# Designing a nanobody against a Desulfatibacillum OB-fold protein

The target is a nucleic acid binding OB-fold protein (tRNA/helicase-type) from Desulfatibacillum.

Target sequence: MEPEVWEKGCMESDRIRWCEDGRYVKACGRVIIIHTPPTKSGKRVMFITLEDARGLFDVTVFENVSKRCAKIVLSQTVLVVEGVVNRFGLRGVSILARNIRASRRAND

Starting nanobody, numbered sequentially along the chain: EVQLVESGGGLVQAGGSLRLSCVASGIDIDDHFLAWYRQPPGNERDWVATIVEEVTNYADSVKGRFTVSRDNAKNTLYLQMNSLEPEDTATYYCWDYDEKIWGQGTLVTVSS

Computed backbone of the complex, before any changes:
Amino acid sequence: MEPEVWEKGCMESDRIRWCEDGRYVKACGRVIIIHTPPTKSGKRVMFITLEDARGLFDVTVFENVSKRCAKIVLSQTVLVVEGVVNRFGLRGVSILARNIRASRRAND
Amino acid sequence: EVQLVESGGGLVQAGGSLRLSCVASGIDIDDHFLAWYRQPPGNERDWVATIVEEVTNYADSVKGRFTVSRDNAKNTLYLQMNSLEPEDTATYYCWDYDEKIWGQGTLVTVSS
């Protein structure tokens, strides 16, 4: 079974790139990069780049969500992310994550 | 158990301002993703603004005129609407992405 068959309702990365601000979406991808830069507030923010069959998409995880999901994000190969699309600058797009979980059946 | 109650709507002249409130009970709004939607008469609900932590996003039609904010101590979400146009006439709803509930709505009528 292909992972995308198991995770119905996922938006592909090439659609996320052009998705309107404020839309609630569900996406699935393989973890490529995790970055936790220092912030002015001192609050923990996690940035994740995920990959699906169509390319890359970015996820922003604020402290409340990262407290619940950091272990999953750091230990799992494929994630399912639900959240709100945020467009910034000229071409920046990120999903502001509300929920992150491991993708079932997609793990090696 | 969870309720969202909007208020602050009314009749206003074009170019005017209104501030809408959405008071939440049964949840802590600091922990939830929240949005404003609006439904013009005879039309579908349209997204207006979303607030996620410190990040706010707006529909193109309201950017620069509307501001979403919240007061966690009062458990209240706000929508400040300036430079109102007749096309802003609608029933305004707050929406909780986590609970998947709407408030009852508050009517805003903008006359020319």

All structures and binding effects here are computational predictions, with no experimental measurements behind them.

## The CDRs and the target's strands

Would ordering F33W give a better binder than the starting design? No, a worse one is predicted. F33, in the binder's CDR1, rests against the target's strand residues V84, A97 and R98. Tryptophan keeps the aromatic character, but the variant has no reliable docked position, so the larger ring may not fit in this setting.

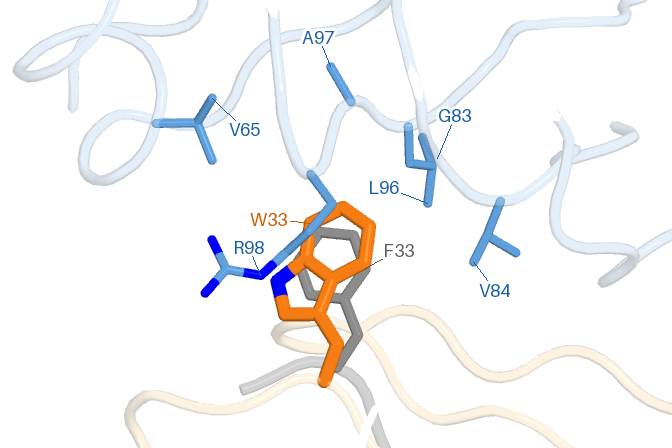
F33W near target V84, L96, A97 and R98, with the old side chain gray, the new one orange and target residues blue. Only one of the repeated predictions is pictured each time, with dashes for its possible hydrogen bonds; the description keeps to bonds found in a majority of the models.

On a budget reserved for improved binders, does D30A+V52E+D98S qualify? It doesn't; predicted binding goes down. Binder D30 has no stable contact, but V52E puts a charge against the target's hydrophobic F62, V84 and L96, and D98S gives up a salt bridge to target R98. Either could explain why the binding mode becomes uncertain.

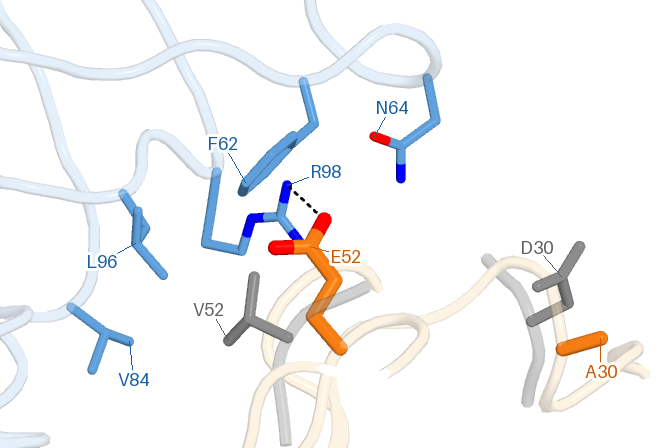
V52E and D30A, with target F62, N64, V84, L96 and R98.

Is predicted binding worse or better with Y58F? Better, and this variant becomes the working design. The mutation removes a hydroxyl from a CDR2 ring. Neither ring touches the target consistently, so the contacts do not explain the gain.

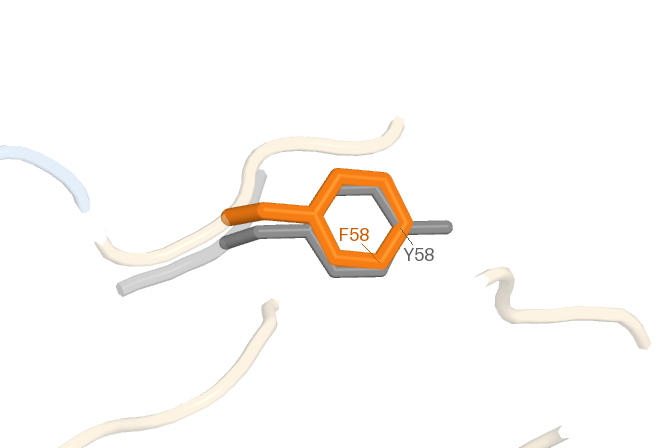
Y58F, with no target residue close enough to be drawn.

Does D31R+F33W+N57F increase binding, decrease it or leave it unchanged? Predicted binding decreases sharply, and no dependable complex emerges. In the working design, binder D31 makes a backbone hydrogen bond to target R98, F33 lies on the strands, and N57 hydrogen-bonds to target N86. All three side chains grow, and their effects cannot be separated here.

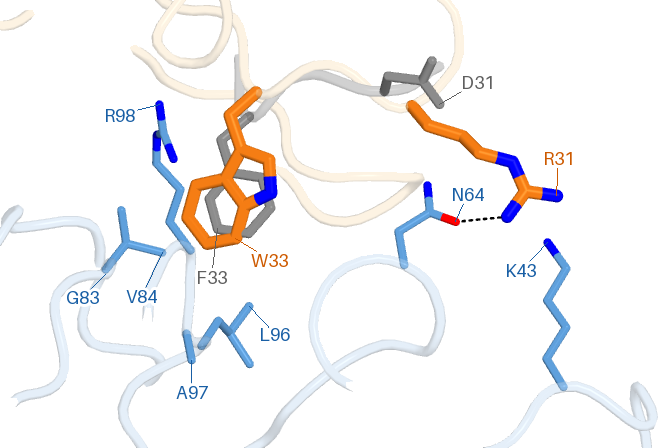
F33W and D31R, with target residues including N64, V84, L96 and R98.

Does D98N represent an improvement? No, it is a large predicted regression. D98, in the binder's CDR3, forms the salt bridge with target R98. Asparagine has nearly the same shape but no charge, and the variant cannot be placed with confidence, which suggests that the charge itself matters.

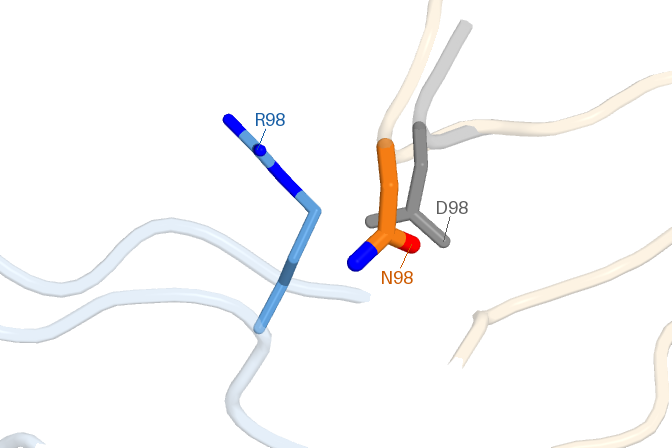
D98N beside target R98.

Could you tell me whether N57F loses or gains affinity relative to the working design? It is predicted to lose a great deal. N57, in CDR2, sits against target D21 and hydrogen-bonds to target N86. A phenyl ring cannot make that bond, and on this background it finds no convincing alternative fit.

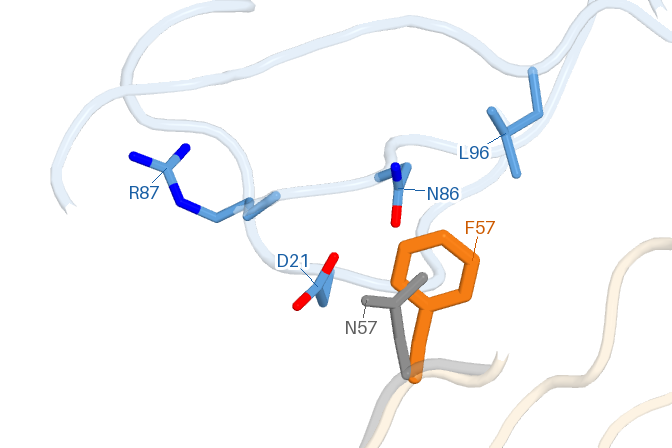
N57F near target D21, N86, R87 and L96, with the variant laid onto the earlier design's pose.

Would ordering F33I+E54T+D98W give a better binder? No, a far worse one is expected, with no clear binding mode. Binder E54 only grazes target K43. The likelier costs are the loss of the flat ring at position 33 and of the acid that pairs with target R98, though this trial isolates neither.

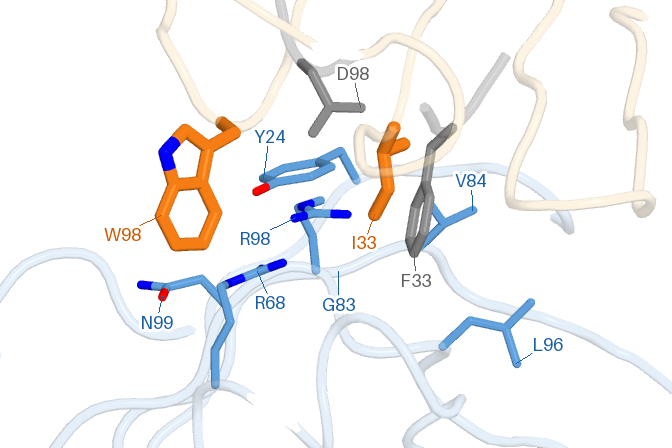
F33I and D98W, with target residues including Y24, V84, L96 and R98.

Does F33W merit a place in the budget now that the binder carries F58? It doesn't; predicted binding drops steeply. F33 still lies against target V84, A97 and R98, and tryptophan again leaves the docking uncertain. Y58F evidently does nothing to accommodate it.

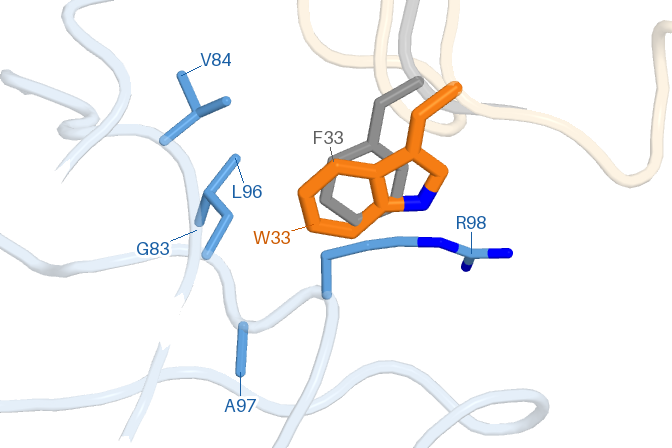
F33W with target G83, V84, L96, A97 and R98.

## The edges and center of the contact patch

Is predicted binding worse or better with D30Q+D31L+E54P? Much worse, with no settled position on the target. Binder D30 and E54 merely brush target N64 and K43, while D31 makes its backbone hydrogen bond to target R98. Removing three acids near a surface with basic residues may weaken attraction, and proline could also reshape CDR2.

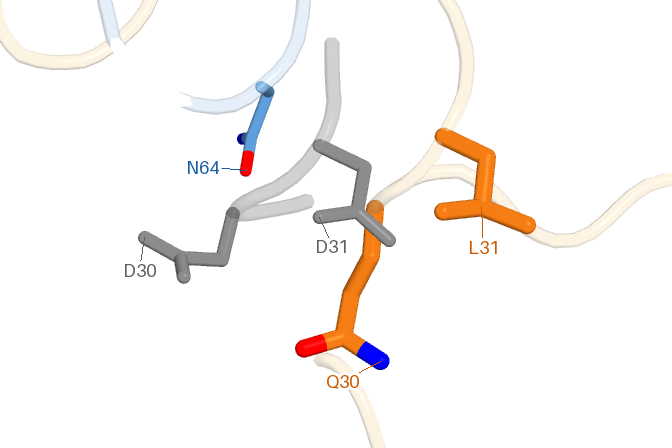
D31L and D30Q near target N64.

How should the effect of D31R alone be classified? As a decrease in predicted binding, with an unreliable docked position. The hydrogen bond from binder D31 to target R98 uses the backbone, so arginine could in principle keep it. A long, positive side chain near that target arginine may nonetheless be unfavorable in this arrangement.

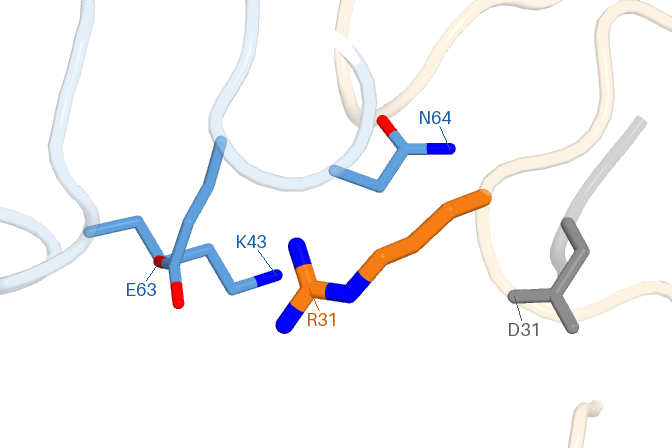
D31R with target K43, E63 and N64.

Is F58I+Y97F+D98T an improvement? No, predicted binding regresses badly and the complex is poorly defined. Binder F58 has no regular contact. Y97 lies against target Y24 and V84 and hydrogen-bonds to the backbone of target G22, probably through the hydroxyl that phenylalanine lacks. D98T also removes the charge facing target R98, so there are several plausible causes.

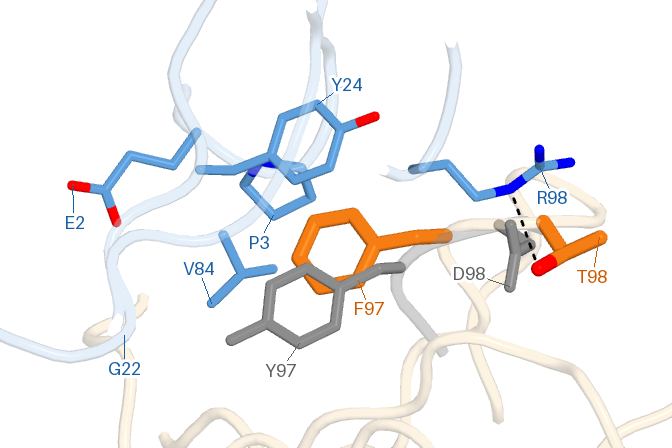
Y97F and D98T, with target residues including G22, Y24, V84 and R98.

Does V52A lose or gain affinity? It loses heavily in the prediction. Binder V52 nestles against target F62 and L96. Alanine is shorter and probably leaves that hydrophobic patch underfilled, and the variant has no trustworthy placement.

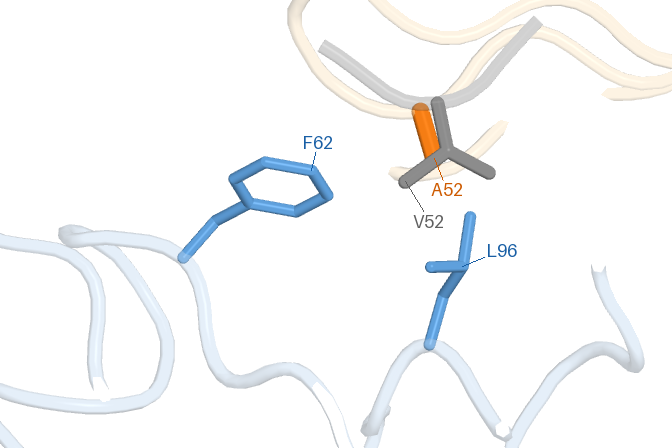
V52A with target F62 and L96.

## CDR1 and CDR2 across the target's face

Would ordering D31R+V52A+N57F give a better binder? Yes, a far better one is predicted, and it becomes the working design. Binder F57 now spreads across target D21, G22, V84, N86 and L96. A52 only grazes target V84, and R31 lies against N64 in a target helix, replacing the old bond to target R98. Binder W47 loses contact with target D21, and binder Y97 gives up both target V84 and its hydrogen bond to G22.

Each of these mutations lowered predicted binding when made alone on the same design. One reading is that the small A52 lets F57 settle onto the hydrophobic strands, while the shifted fit gives R31 a partner. No pair was tried by itself, so the credit belongs to the set.

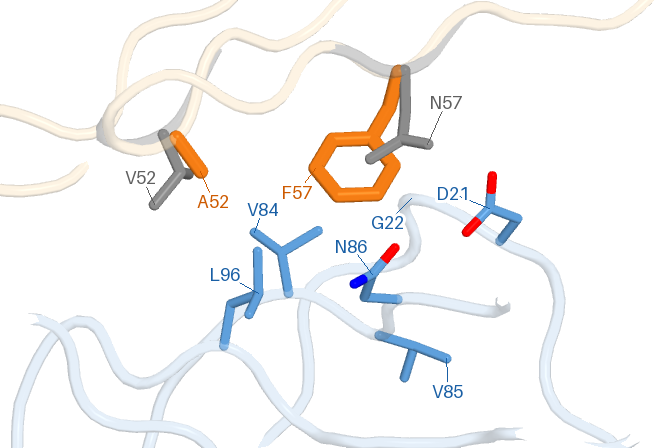
N57F and V52A near target D21, G22, V84, N86 and L96, with the old binder laid onto the new pose.

Does T50S+F57N+Y97W qualify for a budget limited to improvements? It doesn't; predicted binding falls a long way and the docking becomes doubtful. Binder T50 just reaches target V84, and Y97 rests on target Y24. F57N removes the ring with the broad footprint while position 52 stays small, a likely cause, though the bulkier W97 may contribute.

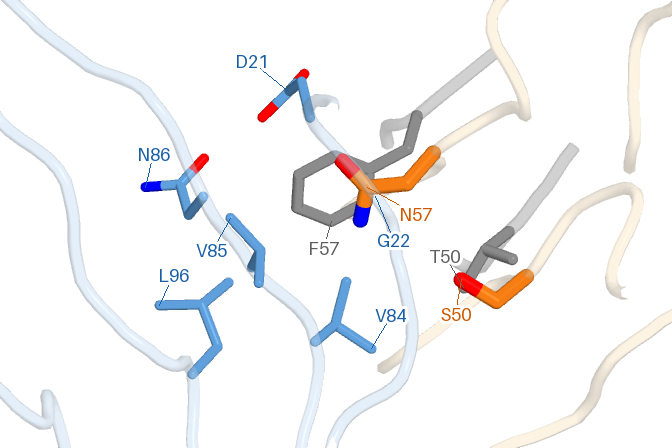
F57N and T50S, with target residues including D21, G22, V84, N86 and L96.

Is predicted binding worse or better with R31F+E53G+D98N? Far worse, without a credible binding mode. Binder R31 touches target N64, and E53 hydrogen-bonds to that residue while leaning on target F62. The variant strips both polar side chains from around N64 and neutralizes the partner of target R98, a change that was costly by itself earlier.

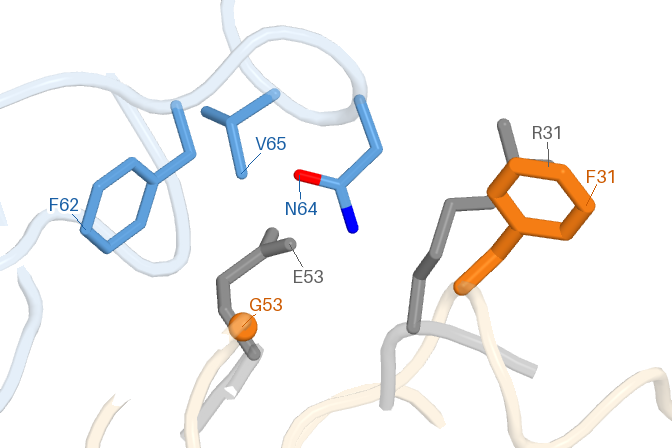
R31F and E53G, with target F62, N64 and V65.

Does F33W+E54D+T56P increase, decrease or preserve binding? Predicted binding increases, and the working design takes on all three mutations. Binder W33 keeps the contacts F33 has with target V84, L96, A97 and R98, and adds G83. Positions 54 and 56 have no steady contacts before or after, although proline may stiffen CDR2.

Elsewhere, binder Y97 reaches target R98, and framework D60 gains a backbone hydrogen bond to target E20 despite their like charges. Binder E53 and V55 leave target F62, and V55 also leaves L96. Since F33W hurt on earlier backgrounds, the remodelled CDR2 may be what accommodates it, but its own contribution is not isolated.

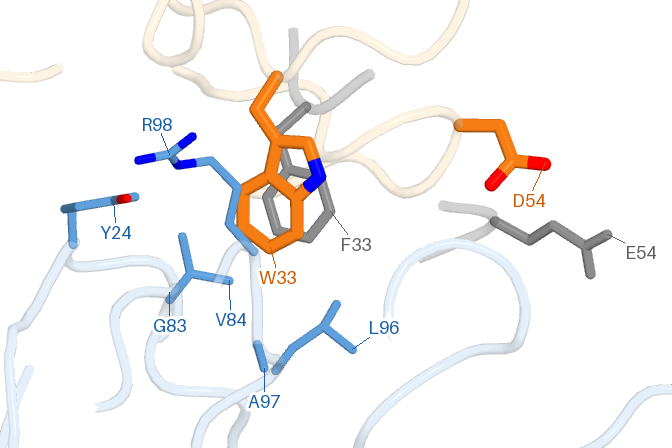
F33W and E54D, with target Y24, G83, V84, L96, A97 and R98.

Does A52S+E53L+D98R improve on the working design? No, a severe regression is predicted, and the complex is no longer well defined. A52S adds a hydroxyl beside target L96, and E53L gives up the hydrogen bond to target N64. D98R replaces the salt bridge with a positive charge that probably repels target R98.

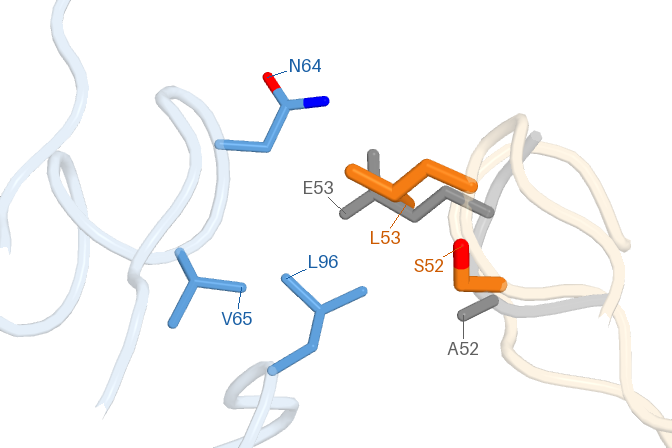
E53L and A52S near target N64, V65 and L96, with the variant laid onto the earlier design's pose.

Finally, does R31D+W33F+F57N lose or gain affinity? A large loss is predicted, with no firm placement on the target. These reversions remove binder R31, which now hydrogen-bonds to target N64, shrink the ring that reaches target G83, and take F57 off the strands. The starting residues apparently do not suit a binder that retains A52, D54 and P56.

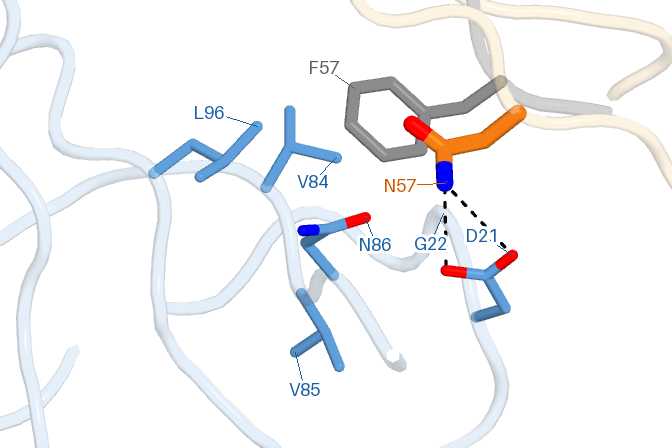
F57N with target D21, G22, V84, V85, N86 and L96.

## The whole interface

The best design carries D31R+F33W+V52A+E54D+T56P+N57F+Y58F. It is predicted to bind far better than the start, with a confidently modelled interface.

Its sequence: EVQLVESGGGLVQAGGSLRLSCVASGIDIDRHWLAWYRQPPGNERDWVATIAEDVPFFADSVKGRFTVSRDNAKNTLYLQMNSLEPEDTATYYCWDYDEKIWGQGTLVTVSS

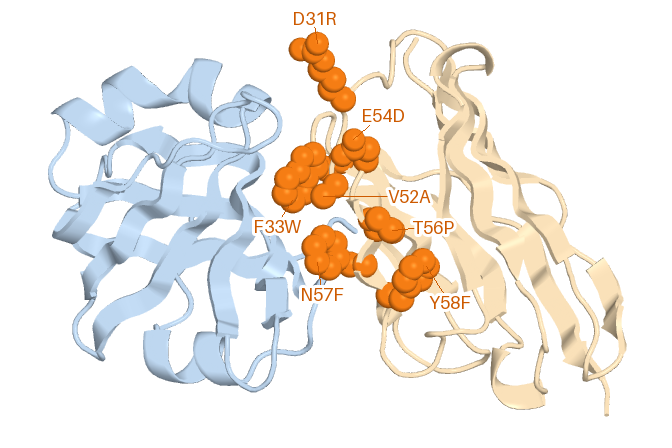
The whole final complex, with the target pale blue, the binder pale orange and side chains that differ from the start as orange spheres.

The predictions favor aromatic cover over the target's V84 and L96. Binder W33 supplies it toward target G83, A97 and R98, and binder F57 toward target D21, G22 and N86. These rings succeed only in combination with other changes, including a small alanine at position 52. Without F57, the predictions prefer valine there.

Around that core, they favor an acid at binder position 98 to pair with target R98, the polar R31 and E53 to hydrogen-bond with target N64, and Y97 against target Y24 and R98. Framework W47, D60 and W102 add peripheral contacts with target G22, E20 and M1.

The clearest change to avoid is removing the charge at binder position 98, since every variant that does so is predicted to bind worse. Polar residues at position 52 and nonpolar replacements for E53 also look unfavorable, though they were tried only in groups. Avoid judging positions 31, 33, 52 and 57 one at a time, because their predicted value depends on the rest of the binder.